A minibinder against the ribosomal silencing factor RsfS

We start with a 73-residue minibinder that rests on its target, RsfS from Egibacter rhizosphaerae, through two helices and the loop between them. All the structures are computed, and each change in binding is a prediction that no measurement has confirmed.

The target sequence: MPARRVLDEAAAAAAAKQGQDLRALDLAELLGLTDYFLLLSATSERQLSTILDEVERRVREIGRRPDRREGTADSGWVVIDYGDVVVHAFLEEQRGFYALERLWADAPDVPLAVSASAR

The starting binder: EIILNKKQRVFLIKVLIFFYLYEKEGPNIGPFLRFKSEVYKLAERNDEIREVLKKLKKMSIEELEKAKKEYGF

A model of the two together, with the target as the first chain:
């Protein structure tokens, strides 16, 4: 399953569970360590867990399983790592504190249908 | 030994500053460990970046915050 399909499905799953500030970054030309980041915010630990579970469920339906899931909802930053796609799910406070999109400002944005509607 | 263009060097240094800063400020239990491991392996394969690592390792939190600001993130 292509990395772009995994990215789009994860974003749709997060949007279906009211994930906020969805943003995808194209990392293919920076260091070759992954193809995409998907960044998203949740307003509570419960919502964060719900979003993560839905992402894994829908991506599994298209035949992909994560290599690993790192972090915990109560820490406010969880990563679902598919290898070619890395999903970063934050509570809003941790999204602002770590500010990954400022760190990766040189990576091109990837247009997402859901990010246009979820703003 | 790996060859990096200027954009890749700047990016790698920014990511190293990010990881060193959060290793000093918080618990070392954050997510993203696979990516962190790969970044450090890449850094060790470039002589110039390896020297940057030596400098970053000695920096205080205040020095790392200053470096972060100078790199624009």
């Amino acid at each position: 399953m292509p990395a772009r399909r995994v990215l789009d499905e994860a974003a749709a799953a997060a949007a279906a569970k009211q994930g906020q500030d969805l943003r995808a970054l194209d990392l293919a030309e920076l260091l070759g360590l992954t193809d995409y980041f998907l960044l998203l915010s949740a307003t509570s630990e419960r919502q964060l867990s719900t979003i993560l579970d839905e992402v894994e469920r829908r991506v599994r339906e298209i035949g992909r399983r994560p290599d690993r899931r790192e972090g915990t909802a109560d820490s406010g930053w969880v990563v679902i790592d598919y290898g070619d796609v890395v999903v970063h799910a934050f509570l809003e406070e941790q999204r602002g504190f770590y500010a990954l999109e400022r760190l990766w400002a040189d990576a091109p944005d990837v247009p997402l249908a859901v990010s246009a509607s979820a703003r | 030994e790996i060859i990096l263009n200027k954009k890749q060097r700047v990016f790698l240094i920014k990511v190293l500053i990010f990881f060193y800063l959060y290793e000093k400020e918080g618990p070392n239990i954050g997510p993203f460990l696979r990516f962190k491991s790969e970044v450090y392996k890449l850094a060790e394969r470039n002589d110039e970046i390896r020297e940057v690592l030596k400098k970053l390792k000695k920096m205080s939190i205040e020095e790392l915050e200053k470096a972060k600001k100078e790199y624009g993130f």

On the binder's first helix, Phe11, Val15 and Phe18 cover a hydrophobic surface that includes the target's Leu30, Leu31, Leu100, Leu103 and Trp104. The binder's Pro31 and Phe32 lie on the target's strands around Trp77. From the second helix, Arg34 forms a salt bridge with target Asp81, while the binder's terminal Phe73 leans on target Arg102 and Leu103.

We begin with P27Y, upon which the complex is predicted to form more readily. The proline in this binder loop has no lasting contact, whereas tyrosine reaches the target's Phe97. Next door, the backbone of binder Asn28 gains a hydrogen bond to target Tyr98. Some contacts elsewhere are lost, but the aromatic pairing and a freer backbone plausibly outweigh them. This mutant becomes the running best.

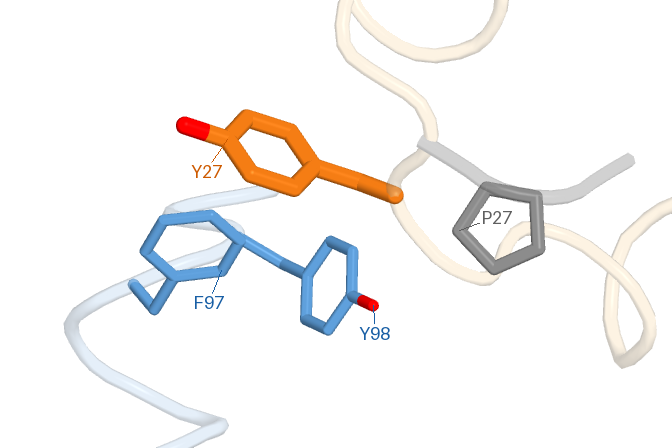
P27Y near target Phe97 and Tyr98, with the old binder laid onto the new pose, the old side chain gray, the new one orange and target residues blue. These views use one predicted model apiece and draw its polar contacts as dashes; only those that persist from model to model count as bonds in the text.

By the model's reckoning, L12F binds about as well as the running best. Leucine and phenylalanine on the first helix both rest against the target's Leu31, so the larger ring appears to add nothing. We keep leucine.

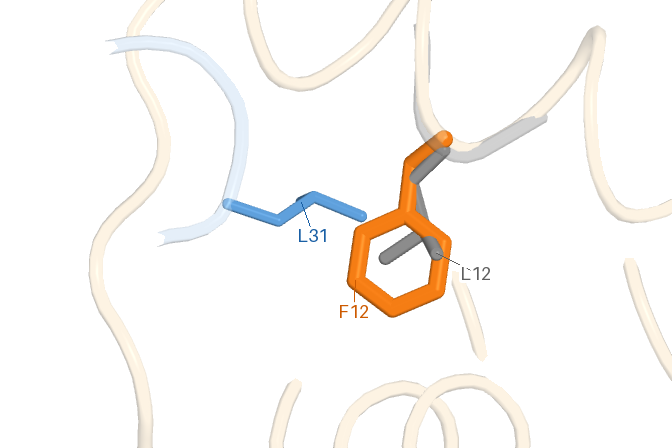
L12F beside target Leu31.

Modelled with the target, L42F+F73E is seemingly a weaker binder. On the second helix, Phe42 meets the target's Leu31 and Leu33 just as leucine does. Glu73, however, gives up the hold on target Arg102 and Leu103. That makes the end of the chain the likelier cause, although the replacements come together. Neither is kept.

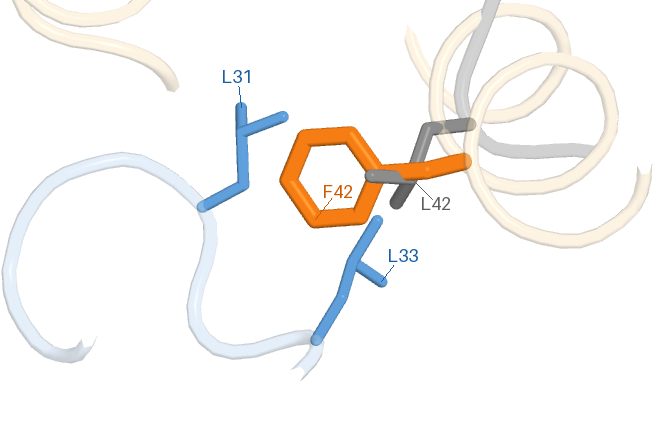
L42F with target Leu31 and Leu33.

The computed effect of P31W+R34K is to destabilize the complex. The binder's Trp31 spreads over target Phe37, Val79, Asp81, Val86 and His88, but leaves the Trp77 that proline touches. Lys34 preserves the salt bridge to target Asp81, yet stops packing against target Arg68 while staying near its positive charge. Either replacement could be responsible, and we keep neither.

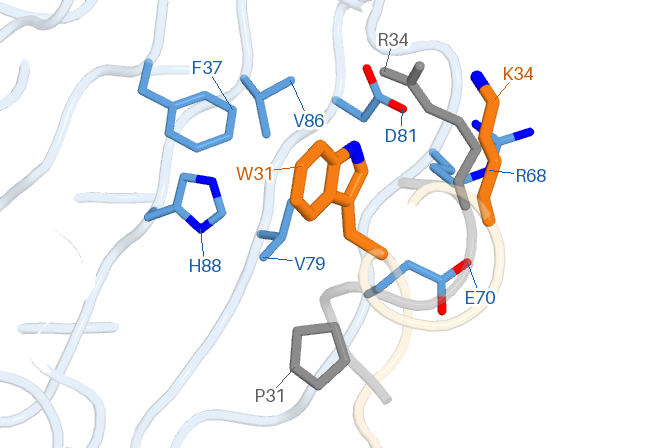
P31W+R34K among target Phe37, Arg68, Val79, Asp81, Val86 and His88.

With F18I+P31H, the complex is expected to form less readily. The binder's Phe18 sits against target Leu100 and Leu103, whereas the smaller isoleucine only grazes Ala99 and Leu103. His31 hydrogen-bonds to target Ser75 and the Trp77 backbone, but loses Val79. The new bonds may not repay the lost hydrophobic packing, so the running best stands.

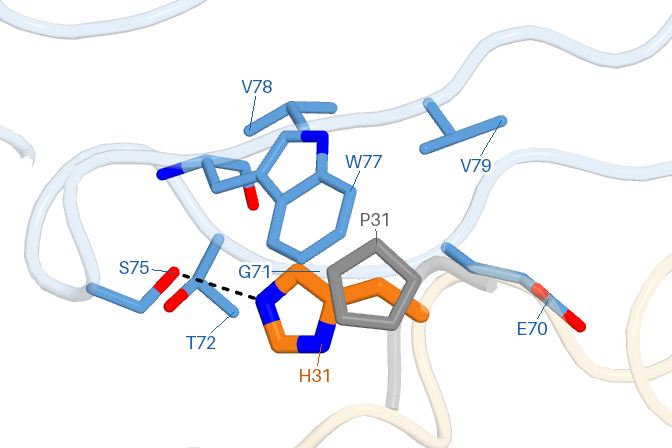
P31H near target Gly71, Ser75, Trp77 and Val79.

The model makes F11Q+F18W a far stronger binder than the running best. Gln11 retains phenylalanine's contacts with target Leu30, Leu31 and Trp104, and adds a hydrogen bond to the Leu103 backbone. Trp18 keeps target Leu100 and Leu103, extends to Trp77 and Tyr98, and hydrogen-bonds to the Tyr98 backbone. Each side chain now both packs and bonds, which probably explains the gain, though we cannot divide the credit. Both are carried forward.

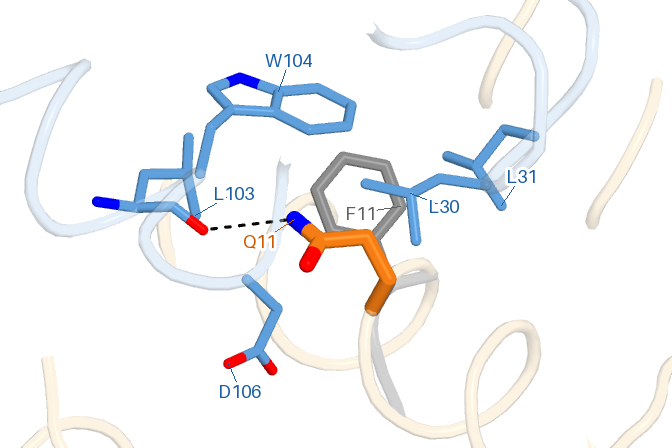
F11Q with target Leu30, Leu31, Leu103 and Trp104.

In the modelled complex, Y22W+Y27V appears to bind more weakly. The binder's Trp22 still lies against target Phe97 and Tyr98, but lacks tyrosine's hydrogen bond to the Phe97 backbone. Val27 touches both of those target rings, though with less surface to offer than tyrosine. The cause is uncertain, and both tyrosines stay.

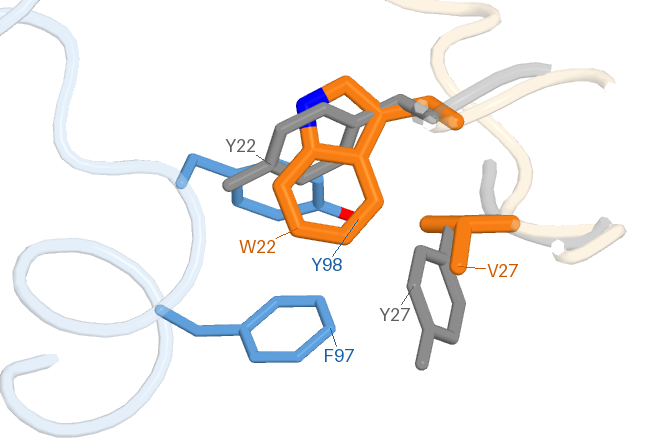
Y22W+Y27V beside target Phe97 and Tyr98.

R45K is predicted to leave the complex about as stable as before. Neither arginine nor lysine at this position on the second helix engages the target consistently, and the charge is conserved. Arginine remains.

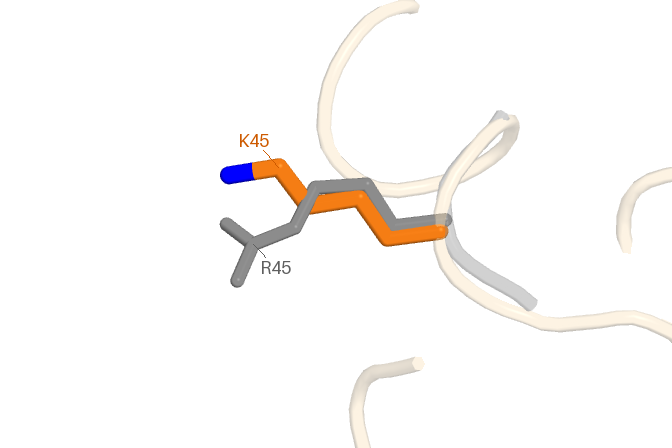
R45K, with no target residue close enough to be drawn.

Upon F73D, the complex is computed to form less readily. The binder's phenylalanine rests on target Arg102 and Leu103, while aspartate finds no stable partner. Since this replacement comes alone, we can infer that the terminal ring contributes, and that a nearby arginine does not make an acid a good substitute. We keep Phe73.

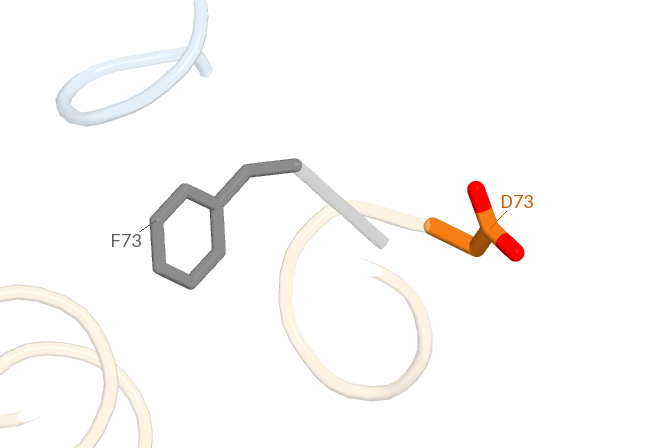
F73D, with the old binder laid onto the new pose and no target residue close enough to be drawn.

As the model sees it, V15N+Y22H is a stronger binder than the running best. The binder's Asn15 touches target Leu103 and Trp104, as valine does. His22 stays against target Tyr98 but gives up both the packing and the hydrogen bond with Phe97. These contacts do not explain the improvement. The pair joins the running best.

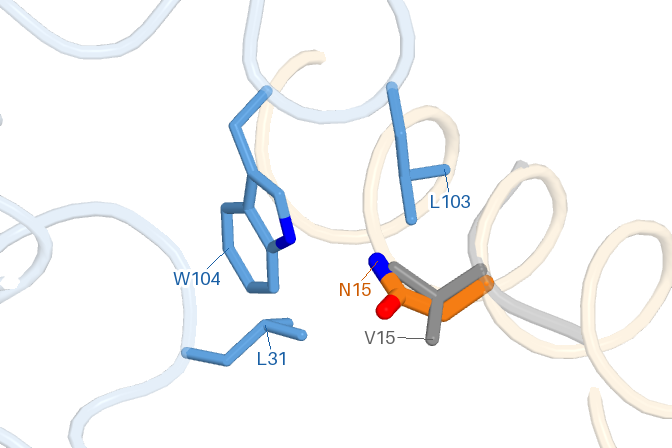
V15N near target Leu31, Leu103 and Trp104.

Modelled on this background, F73E looks like a far weaker binder. Phe73 has been packing against the target's Leu103, and with glutamate the binder cannot be placed reliably at all. We have no new contacts to interpret, but the result suggests again that this hydrophobic spot is unsuited to an acid. Phenylalanine stays.

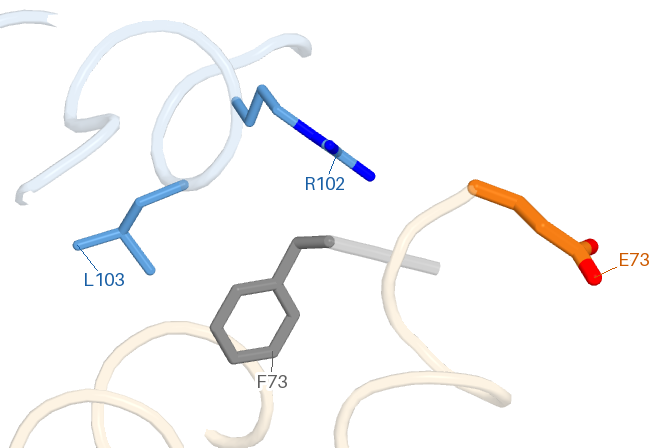
F73E near target Arg102 and Leu103, with the mutant laid onto the earlier design's pose.

The predicted result of P31L+L42Q is a greatly destabilized complex. The binder's Leu31 touches target Val79 and Val86 and makes a backbone hydrogen bond to Glu70, but leaves Trp77. Gln42 trades leucine's packing on target Leu31 and Leu33 for a hydrogen bond to that Leu31's backbone. Losing proline's rigidity could matter, as could losing hydrophobic cover. We discard both.

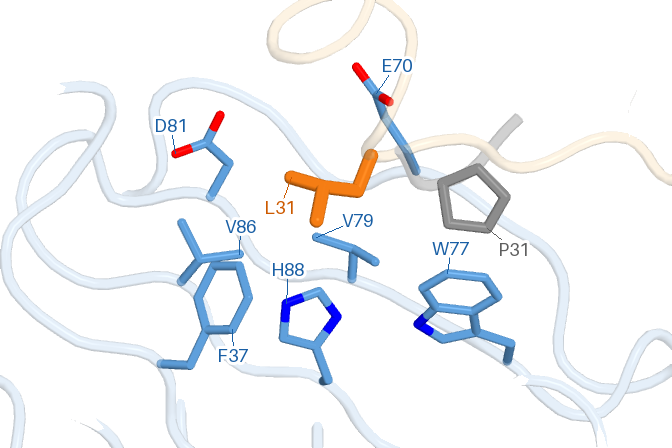
P31L among target Glu70, Trp77, Val79 and Val86.

With Q11F+W18Y, the complex is modelled to form less readily. Phe11 adds target Leu27 to its neighbours, but its side chain cannot hydrogen-bond to the Leu103 backbone. Tyr18 keeps the bond to the target's Tyr98 backbone, yet no longer packs against Trp77 or Tyr98. Polar contacts gained by binder Lys14 and Asn15 apparently do not compensate, so Gln11 and Trp18 remain.

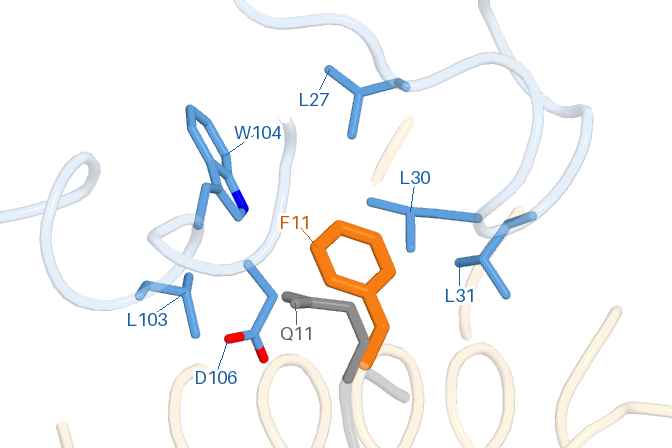
Q11F with target Leu27, Leu30, Leu31, Leu103 and Trp104.

By the model's estimate, Q11L+N15V is a much weaker binder than the running best. Leu11 keeps target Leu30, Leu31 and Trp104, and Val15 keeps Leu103 and Trp104. What disappears is glutamine's hydrogen bond to the target's Leu103 backbone, along with contacts from binder Lys7 and Gln8 to the target loop around Leu30. Hydrophobic packing alone seems insufficient here, and neither replacement is kept.

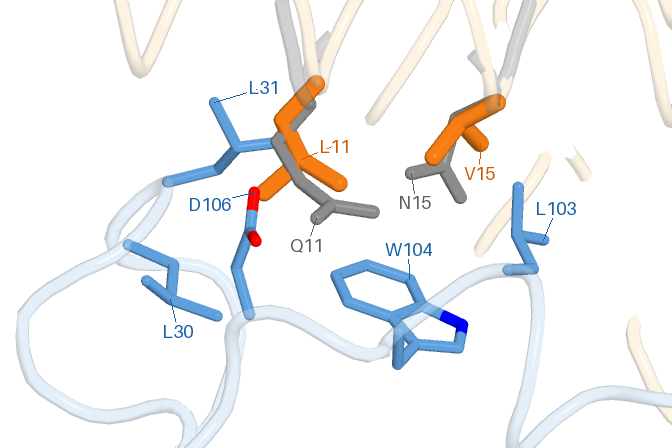
Q11L+N15V with target Leu30, Leu31, Leu103 and Trp104.

The Q8M+F73V mutant, modelled with the target, seemingly binds more weakly. The binder's Gln8 hydrogen-bonds to the backbone of target Glu29 and Leu30, whereas methionine merely brushes that loop. Val73 still touches target Leu103. The lost bonds are a plausible cause, but the smaller terminal side chain may share the blame. The running best is unchanged.

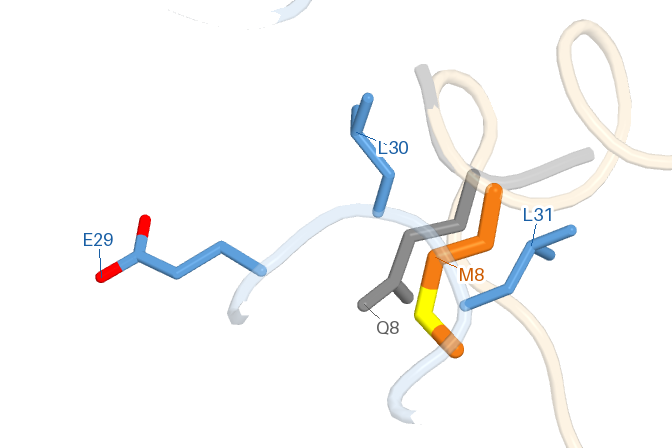
Q8M beside target Glu29, Leu30 and Leu31.

Q11I+V39K is computed to destabilize the complex severely. Ile11 packs where glutamine does, but lacks the bond to the target's Leu103 backbone, and binder Gln8 loses its hydrogen bonds too. On the second helix, Val39 only skims target Leu33, while Lys39 reaches target Leu31, bringing a charge toward a hydrophobic patch. Either could be costly, and we keep neither.

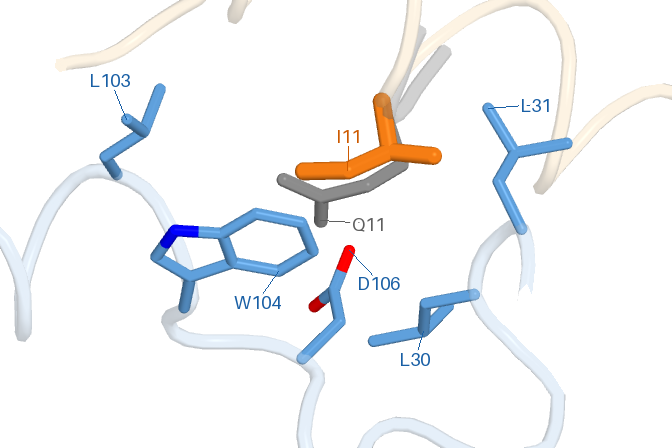
Q11I with target Leu30, Leu31, Leu103 and Trp104.

Upon L12K+R34F, the complex is predicted to form far less readily. The binder's Leu12 has been covering target Leu31, while Arg34 pairs with target Asp81 and hydrogen-bonds to the backbone of target Leu33 and Gly83. The mutant has no dependable pose, so we can only infer that a charge in a hydrophobic place, a ring in a polar one, or both, upset the fit. Neither is adopted.

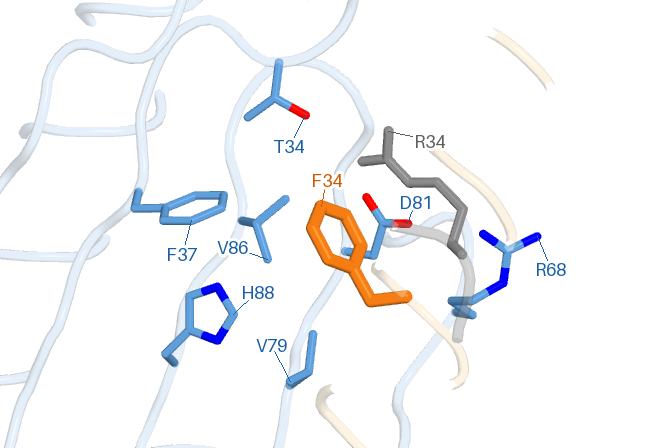
R34F near target Phe37, Arg68, Val79 and Asp81.

That leaves P27Y+F11Q+F18W+V15N+Y22H as the best design overall, with a confidently modelled interface and far stronger predicted binding than the start.

The final sequence: EIILNKKQRVQLIKNLIWFYLHEKEGYNIGPFLRFKSEVYKLAERNDEIREVLKKLKKMSIEELEKAKKEYGF

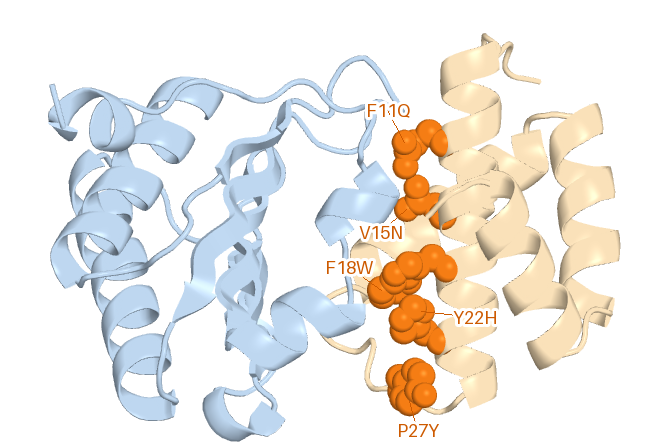
The whole final complex, with the target pale blue, the binder pale orange and the side chains that differ from the start as orange spheres.

So what does this target want? The predictions favor a first helix that covers its hydrophobic surface while hydrogen-bonding to its backbone. That means binder Gln8 at target Glu29 and Leu30, Gln11 at Leu103, and the broad ring of Trp18 between Trp77, Tyr98, Leu100 and Leu103. Binder Asn15 and His22 are favored as a pair, for reasons the contacts leave open.

In the binder's loop, the predictions favor tyrosine at 27 against target Phe97, and proline at 31 on the strands beside the untested Phe32. Binder Arg34 supplies the charge for target Asp81, hydrophobic residues at 12 and 42 cover target Leu31, and Phe73 covers target Leu103.

The clearest thing to avoid is an acid at binder position 73. The predictions also lean against a hydrophobic side chain at 8 or 11, a smaller one at 18, a charged or polar one at 12 or 42, and replacing Pro31 or Arg34, though all those lessons come from paired replacements and are less certain.